Student: How can an antibody grip a site where greasy side chains sit among acids and exposed backbone? My target is a bacterial DUF4160 domain-containing protein, and the binder is an Fv.

Target: MPRIKGIPGPYRFFFTSFDCIEPPHVHVERENKTCKFWLEPLGLARSHGFSARELNAIRRIIQTHRAIILEVWHEHCG

Starting Fv: VH: EVQLEESGGGLVTPGGSLRLSCAASGYNVGEYIMSWVRQTPEKRLEWVAFINEYTDSASYPDTVKGRFTISRDDAKNTLYLQMSSLQSEDTAMYYCTRYDPSLTMYWGRGTTLTVSS VL: QAVVTQESALTTSPGETVTLTCRSSTGAVTESHEANWVQEKPDHLFTGLIGATDNRAAGVPVRFSGSLIGGKAALTITGAQTEDEAIYFCALIHKSRIVFGGGTKLTVL

Here is the predicted structure of the unmutated complex.
């Protein structure tokens, strides 16, 4: 699974080859916890295992790196 | 324990329609990417549809696009493949598959479709 | 229109290391192709071994490993066993399309 490089912290941000038929989004994982965020507009699509505090931290990270994440999305799916 | 059981296969004449079912247990069908894969009499594997988790987003190869529709019923925990305009080239063993988060595949036992006059 | 190519047959012996490969007609295989390896045994018993290039499925023996070698996806069996005699398919997943290779028949003698 292609990872998005250059995002600091304990979370893995990635895409899959199955994603390109959906609106822009990003997958986030740490250990057994996963979530999915839509990028246009930014919003939680689904979460498994993350606390509300963790989801808020993840949201802020995505907000900070949104332009780069969208660029990689369009390169991956374009 | 994940289990996938296909049903609904049979003998169909060319131009006919048939719906395959895949009963899932051990997980909720909406939470994972699922697909239909067929093995032809020549032993080739061909992907025929996938559906993404939590959405109705689906993809098909050109060979079946417009004729096959993948769907799921979360209440029945069942994946479907609706097939129409069937031709002899659609004769195969059809497998329901699920992708886990690491994208490894779980396979069902398969159900046979024969398209013949 | 990608064509995925595998060796048609390979022979090995118990205890040997064997590597199966998976090549794409469109160019080098990368992590974005999320290579899958699937084992078929009689009768029509399919088992997913590897996904996303190198992720081993739960319950799959550690002697099975996946990698990228020289622009191809590879399945390596380190210390082959007689029960590893089977047909091995690779699949490449790219831009929401899935293409299977023709399969490699592995004989263990």
């Amino acid at each position: 699974m292609p990872r998005i490089k250059g995002i600091p912290g304990p979370y893995r941000f990635f895409f899959t080859s199955f994603d390109c038929i959906e609106p822009p989004h990003v997958h986030v994982e740490r250990e057994n916890k996963t979530c999915k965020f839509w990028l246009e507009p930014l919003g939680l699509a689904r979460s498994h295992g993350f606390s509300a505090r963790e989801l808020n931290a993840i949201r802020r990270i995505i907000q900070t790196h949104r332009a780069i994440i969208l660029e990689v999305w369009h390169e991956h799916c374009g | 324990e994940v289990q996938l059981e296909e049903s609904g296969g049979g003998l169909v004449t060319p131009g006919g329609s048939l719906r395959l079912s895949c009963a899932a247990s051990g997980y909720n069908v909406g939470e994972y990417i699922m697909s239909w894969v067929r093995q032809t009499p020549e032993k080739r594997l061909e992907w025929v549809a996938f559906i993404n988790e939590y959405t109705d987003s689906a993809s098909y190869p050109d060979t079946v696009k417009g004729r096959f529709t993948i769907s799921r019923d979360d209440a029945k925990n069942t994946l479907y493949l609706q097939m129409s305009s069937l031709q002899s080239e659609d004769t195969a063993m059809y497998y329901c598959t699920r992708y886990d988060p690491s994208l490894t595949m779980y396979w069902g036992r398969g159900t046979t479709l024969t398209v013949s006059s | 229109q990608a064509v995925v190519t595998q060796e048609s047959a390979l022979t090995t012996s118990p205890g040997e290391t064997v590597t199966l490969t998976c090549r794409s007609s469109t160019g080098a295989v990368t992590e974005s192709h999320e290579a899958n390896w699937v084992q078929e045994k009689p009768d029509h018993l399919f088992t997913g071994l590897i996904g996303a290039t190198d992720n081993r499925a739960a319950g799959v023996p550690v002697r099975f490993s996946g990698s990228l070698i020289g622009g191809k996806a590879a399945l390596t069996i380190t210390g082959a066993q007689t029960e590893d005699e089977a047909i091995y398919f690779c699949a490449l997943i790219h831009k929401s399309r899935i293409v299977f290779g023709g399969g490699t028949k592995l004989t263990v003698l």

Tutor: It has to cover the greasy parts while giving the polar groups partners. Every structure and outcome here is computed, and none is measured. Numbering runs sequentially along each chain; H: and L: mark the heavy and light chains, and unprefixed residues are the target's. Each mutant is built on the best design so far, the incumbent, and compared with it.

Student: H:Phe50 lies against Phe18 and Ile21, and H:Leu103 against Met1, Thr16 and Phe18. Which way does binding move with H:F50D and H:L103I?

Tutor: Downward, in the prediction, and no reliable complex emerges. Burying an acid against hydrophobic residues is probably costly, though either substitution could be responsible.

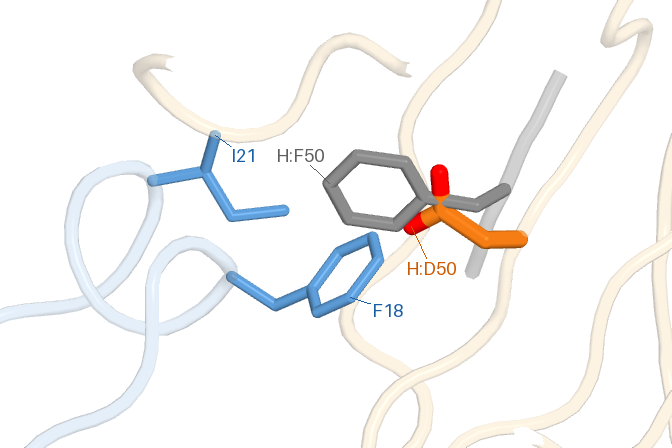
H:F50D beside Phe18 and Ile21, with the old side chain gray, the new one orange and target residues blue. Here and below, any dashes link polar atoms that lie close in one sampled model; the text counts only contacts that most of the models share.

Student: H:Asn52 hydrogen-bonds to Glu22 and the Phe18 backbone, and L:Ser96 to the Ser17 backbone. Is binding better or worse after H:F50M, H:N52M and L:S96L?

Tutor: Worse, the model suggests, with the docking uncertain. Methionine and leucine side chains cannot replace those bonds, and an aromatic ring disappears too.

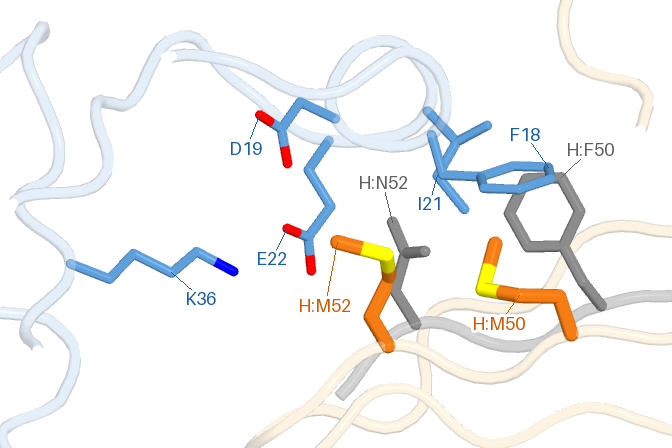
H:N52M and H:F50M near Phe18, Ile21 and Glu22.

Student: H:Ser57 touches Ile21 and hydrogen-bonds to Glu22. Is binding lost with H:S57L and L:S96A?

Tutor: No, a large gain is predicted, making this the incumbent. H:Leu57 gives up the hydrogen bond but rests against Ile21 and Glu22, while L:Ala96 holds Ser17 through its backbone. Better hydrophobic cover may help, but the substitutions share the credit.

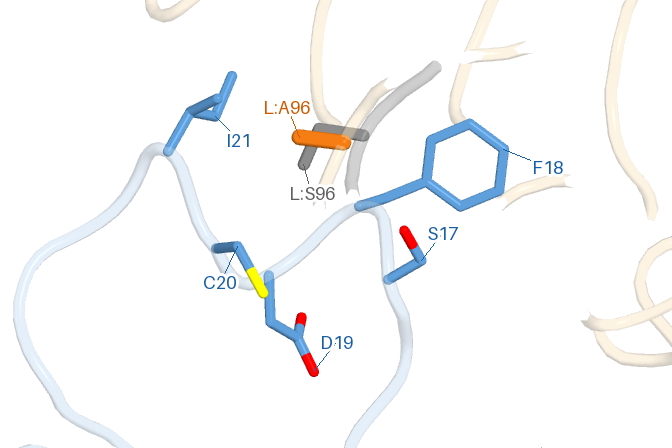
L:S96A beside the stretch from Ser17 to Ile21.

Student: H:Tyr54 leans on Arg46, and H:Tyr99 on Phe18. Where does binding go with H:N52D, H:Y54H and H:Y99D?

Tutor: Sharply downward, by prediction, with no trustworthy arrangement. One new acid replaces the hydrogen-bond donor to Glu22 and another replaces a ring beside Phe18; both plausibly hurt.

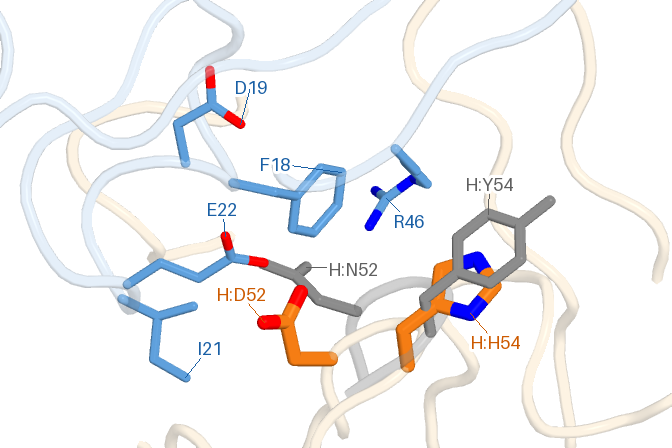
H:N52D and H:Y54H near Phe18, Glu22 and Arg46.

Student: L:Glu34 touches Thr16 and hydrogen-bonds to the Ser17 backbone. Better or worse after L:E34D?

Tutor: Better, as modelled, so it is carried forward. L:Asp34 bonds to the backbones of Met1 and Ser17 and to the Ser17 side chain. L:Glu31 now bonds to Met1, and L:Ser32 to Ser17 and His76, although the third light-chain loop loses some bonds to Ser17. The shorter acid seems to fit this polar niche more closely.

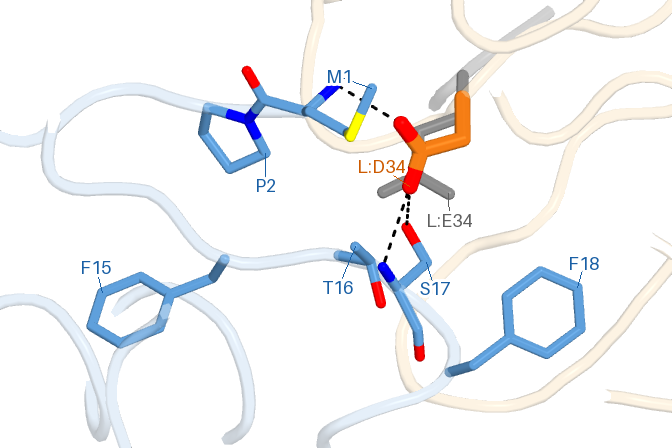
L:E34D among Met1, Thr16 and Ser17.

Student: H:Ser59 grazes Ile21, and L:Ala52 touches Met1. Do H:S59D and L:A52I cost binding?

Tutor: Yes, predicted binding declines steeply. Both keep their neighbours, but H:Leu57 loses Ile21 and H:Leu103 loses Met1. Extra bulk by Met1, or charge by Ile21, may unseat the surrounding side chains.

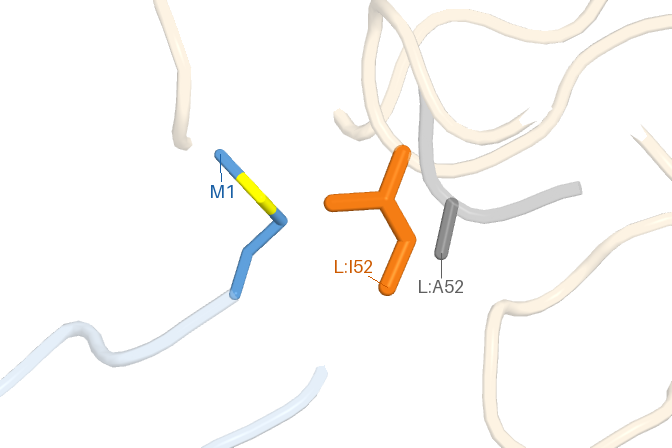
L:A52I next to Met1.

Student: L:Glu31 pairs backbones with Met1, and H:Leu103 still spans Met1, Thr16 and Phe18. Which direction with H:L103V and L:E31D?

Tutor: Far downward, the calculation says. L:Asp31 keeps the backbone bond, whereas H:Val103 makes no lasting contact. Valine is probably too short, making it the likelier culprit.

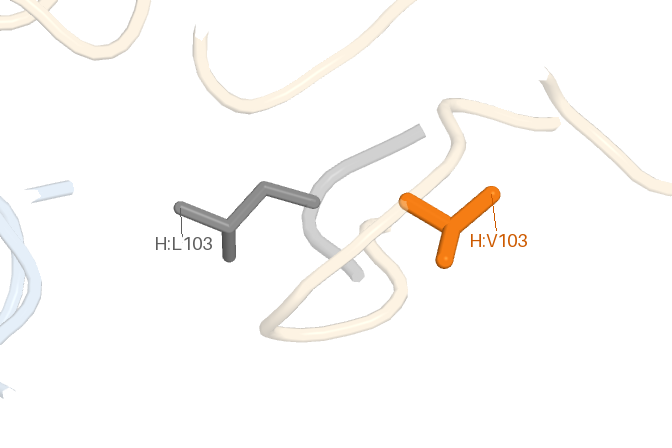
H:L103V, with the old binder overlaid on the new pose and no target residue near enough to draw.

Student: H:Thr55 only brushes Glu22, as L:His94 does Ser17. Would H:T55G and L:H94Y bind better or worse?

Tutor: Worse, according to the model. L:Tyr94 stays marginal and H:Gly55 loses touch. H:Glu53 gains a salt bridge to Lys36, but H:Asn52 lets go of Ile21 and the Phe18 backbone, perhaps because glycine loosens their loop.

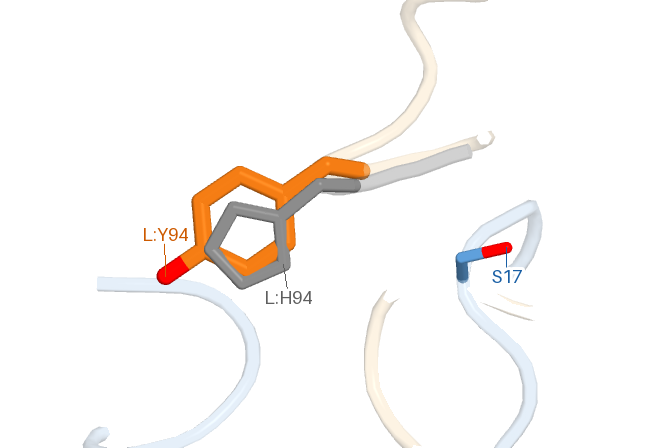
L:H94Y near Ser17.

Student: L:His33 skims Ser17, and H:Tyr54 still meets Arg46. Is binding lost with H:Y54W and L:H33N?

Tutor: Yes, it is expected to decline. Both replacements keep similar contacts, and L:Ser32 loses its bond to His76. The contacts explain little beyond that.

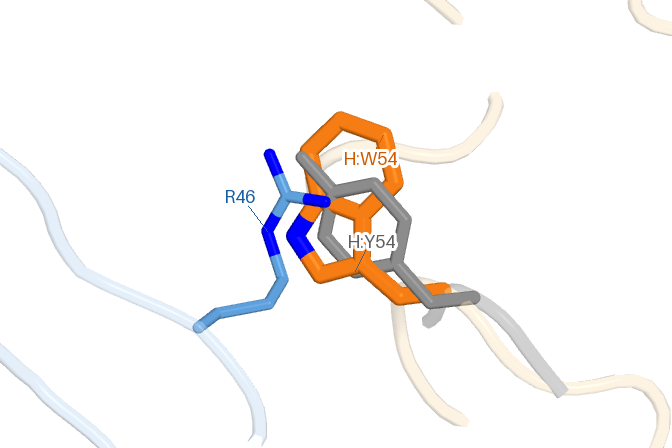
H:Y54W against Arg46.

Student: Take H:F50R, H:T55S and L:D34V, at the positions facing Phe18 and Ile21, Glu22, and Met1 and Ser17. Which way?

Tutor: Steeply downward in the prediction, without a dependable complex. Arginine brings charge to a hydrophobic patch, and valine cannot make the aspartate's hydrogen bonds; either could suffice.

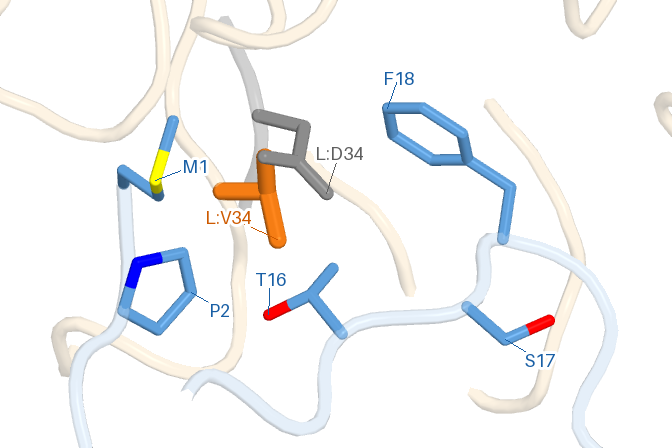
L:D34V near Met1, Thr16 and Ser17.

Student: H:F50H and H:L103F alter two of Phe18's neighbours, and L:D34N the partner of Met1 and Ser17. Better or worse?

Tutor: Much worse, as computed, and the binder's placement is unclear. Histidine is more polar, phenylalanine bulkier and asparagine uncharged, so family resemblance may not be enough. Their effects cannot be separated.

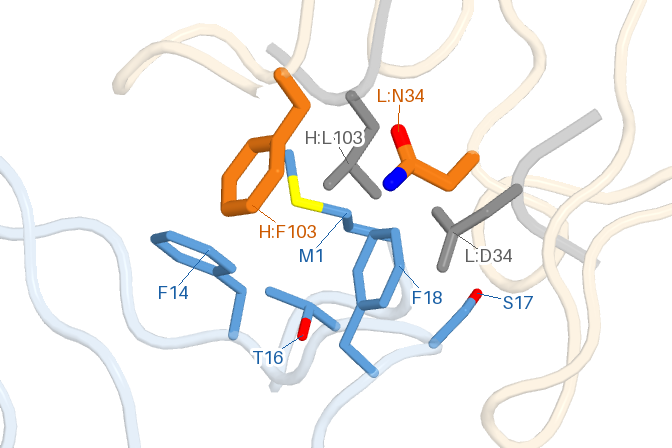
H:L103F and L:D34N around Met1, Thr16, Ser17 and Phe18.

Student: Is binding lost with H:F50W, H:T55S and L:D34G, again facing Phe18 and Ile21, Glu22, and Met1 and Ser17?

Tutor: Yes, a large drop is predicted, with no convincing fit. Tryptophan may crowd the patch, while glycine removes the carboxylate altogether.

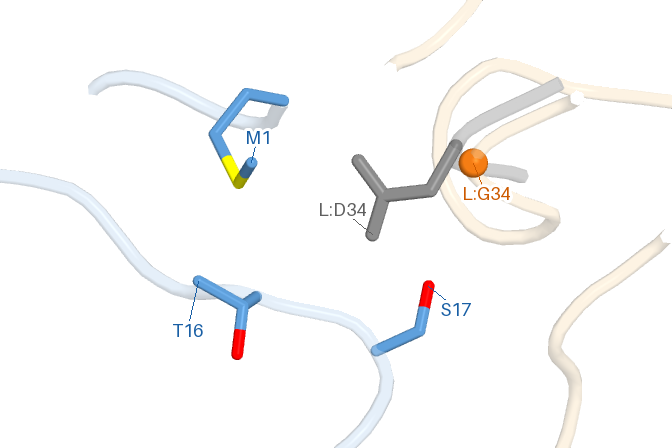
L:D34G near Met1, Thr16 and Ser17.

Student: H:Leu57 covers Ile21 and Glu22, H:Pro101 grazes Met1, and L:Ile93 touches Ser17 and Phe18. Where does binding move with H:L57R, H:P101K and L:I93T?

Tutor: Upward, by prediction, and all three enter the incumbent. H:Arg57 keeps leucine's contacts, reaches Pro23 and hydrogen-bonds to the Ile21 backbone. The other two contact what their predecessors did. A long chain with a positive tip plausibly suits this greasy, acidic edge, though arginine's share is not isolated.

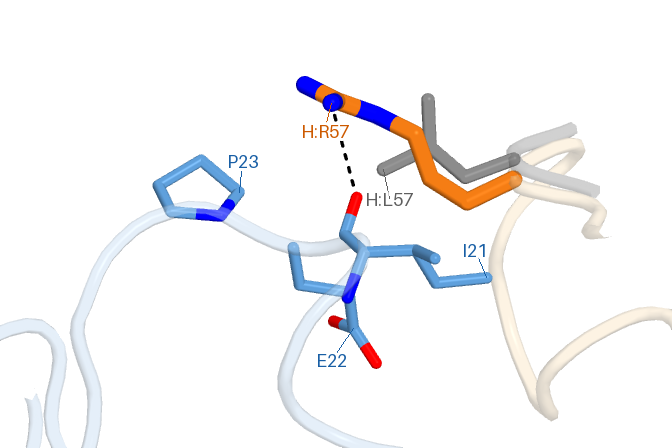
H:L57R alongside Ile21, Glu22 and Pro23.

Student: H:Ile33 sits against Phe18. Better or worse after H:I33L?

Tutor: Far worse, the model indicates. Leucine still touches Phe18 and H:Thr55 gains contacts, but H:Arg57 loses Pro23 and L:Ser32 its bond to Ser17. Merely moving a branch appears to shift how the binder sits.

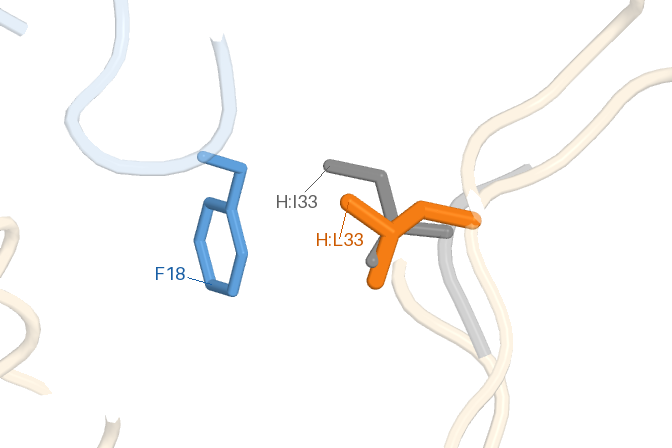
H:I33L against Phe18.

Student: L:Glu31 now touches Pro2 besides bonding to Met1. Is binding lost with L:E31Y?

Tutor: No, it is predicted to stay about the same, and the incumbent stands. Tyrosine drops Pro2 but keeps the backbone bond to Met1, which presumably depends little on the side chain.

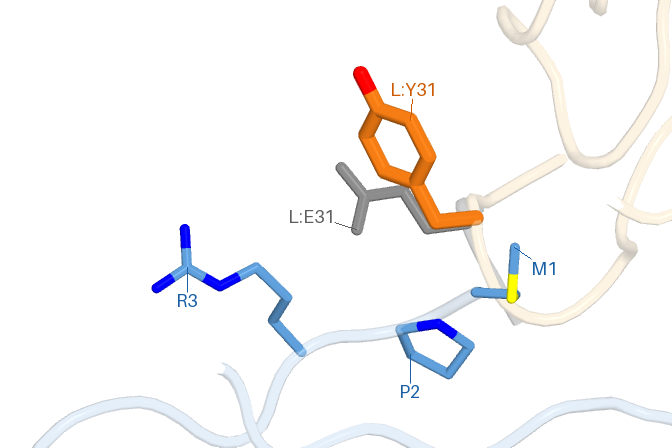
L:E31Y near Met1, Pro2 and Arg3.

Student: H:Tyr99 contacts Phe18, H:Ser102 brushes Met1, and L:Ala96 pairs backbones with Ser17. Which direction with H:Y99L, H:S102L and L:A96T?

Tutor: Downward, as modelled. The leucines keep the old contacts, but L:Thr96 trades its Ser17 bond for contact with Cys20 and Ile21. L:Ser32 and L:Thr93 lose their Ser17 bonds too, so a larger residue may displace this loop.

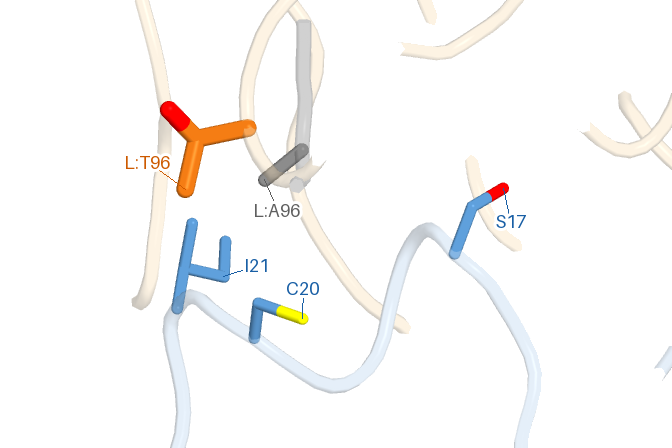
L:A96T near Ser17, Cys20 and Ile21.

Student: H:Ile33 meets Phe18, H:Tyr54 meets Arg46, and L:Thr93 meets Ser17 and Phe18. Better or worse after H:I33V, H:Y54T and L:T93Y?

Tutor: Much worse, in the prediction. H:Val33 keeps Phe18, while H:Thr54 leaves Arg46 for Lys36 and Trp38. L:Tyr93 and L:Ala96 both lose backbone bonds to Ser17, which the new contacts apparently fail to offset.

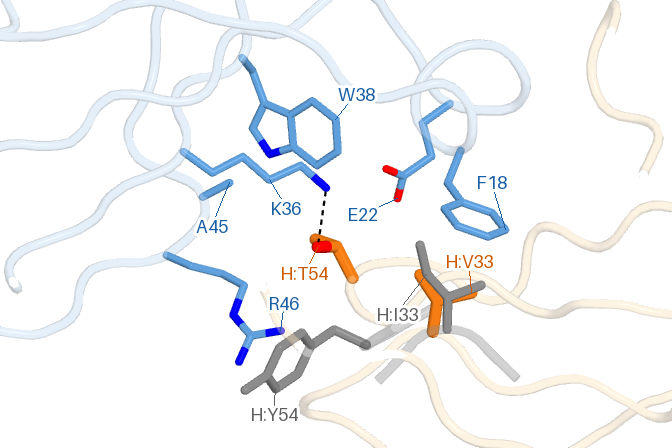
H:Y54T and H:I33V with Phe18, Lys36, Trp38 and Arg46.

Student: With H:Ser102 at the fringe of Met1, and L:Thr93 bonding to Ser17, is binding lost with H:S102R and L:T93V?

Tutor: No, it should be preserved, the model says, so the incumbent stays. H:Arg102 remains peripheral, and L:Val93 keeps threonine's contacts, though L:Asp34 loses a bond to Ser17. The threonine hydroxyl seems dispensable.

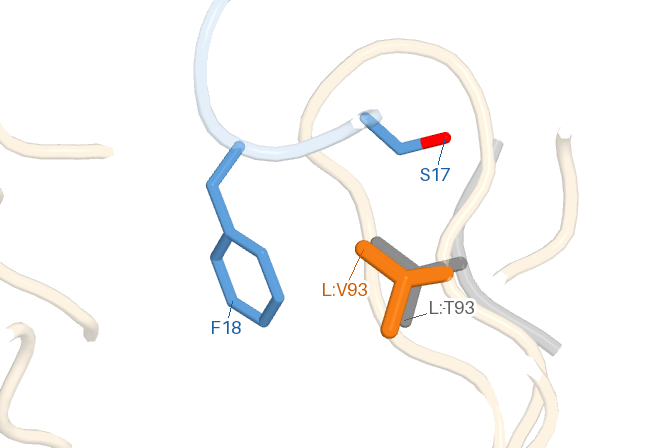
L:T93V beside Ser17 and Phe18.

Student: Which design comes out best overall?

Tutor: The one carrying H:S57R, H:P101K, L:E34D, L:I93T and L:S96A. It is predicted to bind far better than the start, with a confidently modelled interface.

Final Fv: VH: EVQLEESGGGLVTPGGSLRLSCAASGYNVGEYIMSWVRQTPEKRLEWVAFINEYTDRASYPDTVKGRFTISRDDAKNTLYLQMSSLQSEDTAMYYCTRYDKSLTMYWGRGTTLTVSS VL: QAVVTQESALTTSPGETVTLTCRSSTGAVTESHDANWVQEKPDHLFTGLIGATDNRAAGVPVRFSGSLIGGKAALTITGAQTEDEAIYFCALTHKARIVFGGGTKLTVL

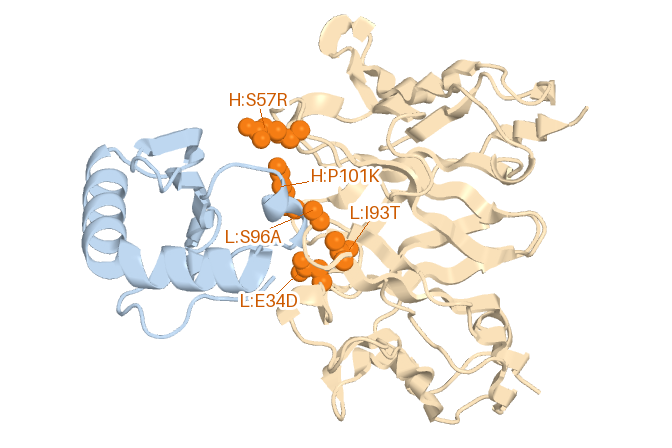
The final complex, with the target pale blue, the binder pale orange and side chains that differ from the start as orange spheres.

Student: So what does this target want?

Tutor: The predictions favor a closely fitted hydrophobic wall around Phe18, made of H:Ile33, H:Phe50, H:Tyr99, H:Leu103 and L:Ile98. For Met1 and Ser17 they favor the short acid L:Asp34 and backbone hydrogen bonds, with small residues at L:52 and L:96 and a modest branched one at L:93. Along Ile21 to Pro23 they favor the donor H:Asn52 and the long H:Arg57, with H:Tyr54 against Arg46. L:31 looks more tolerant.

Many substitutions come in groups, so individual blame is tentative. Still, the predictions argue against charge in the Phe18 wall, even subtle reshaping at H:33, and bulk that disturbs the bonds to Ser17.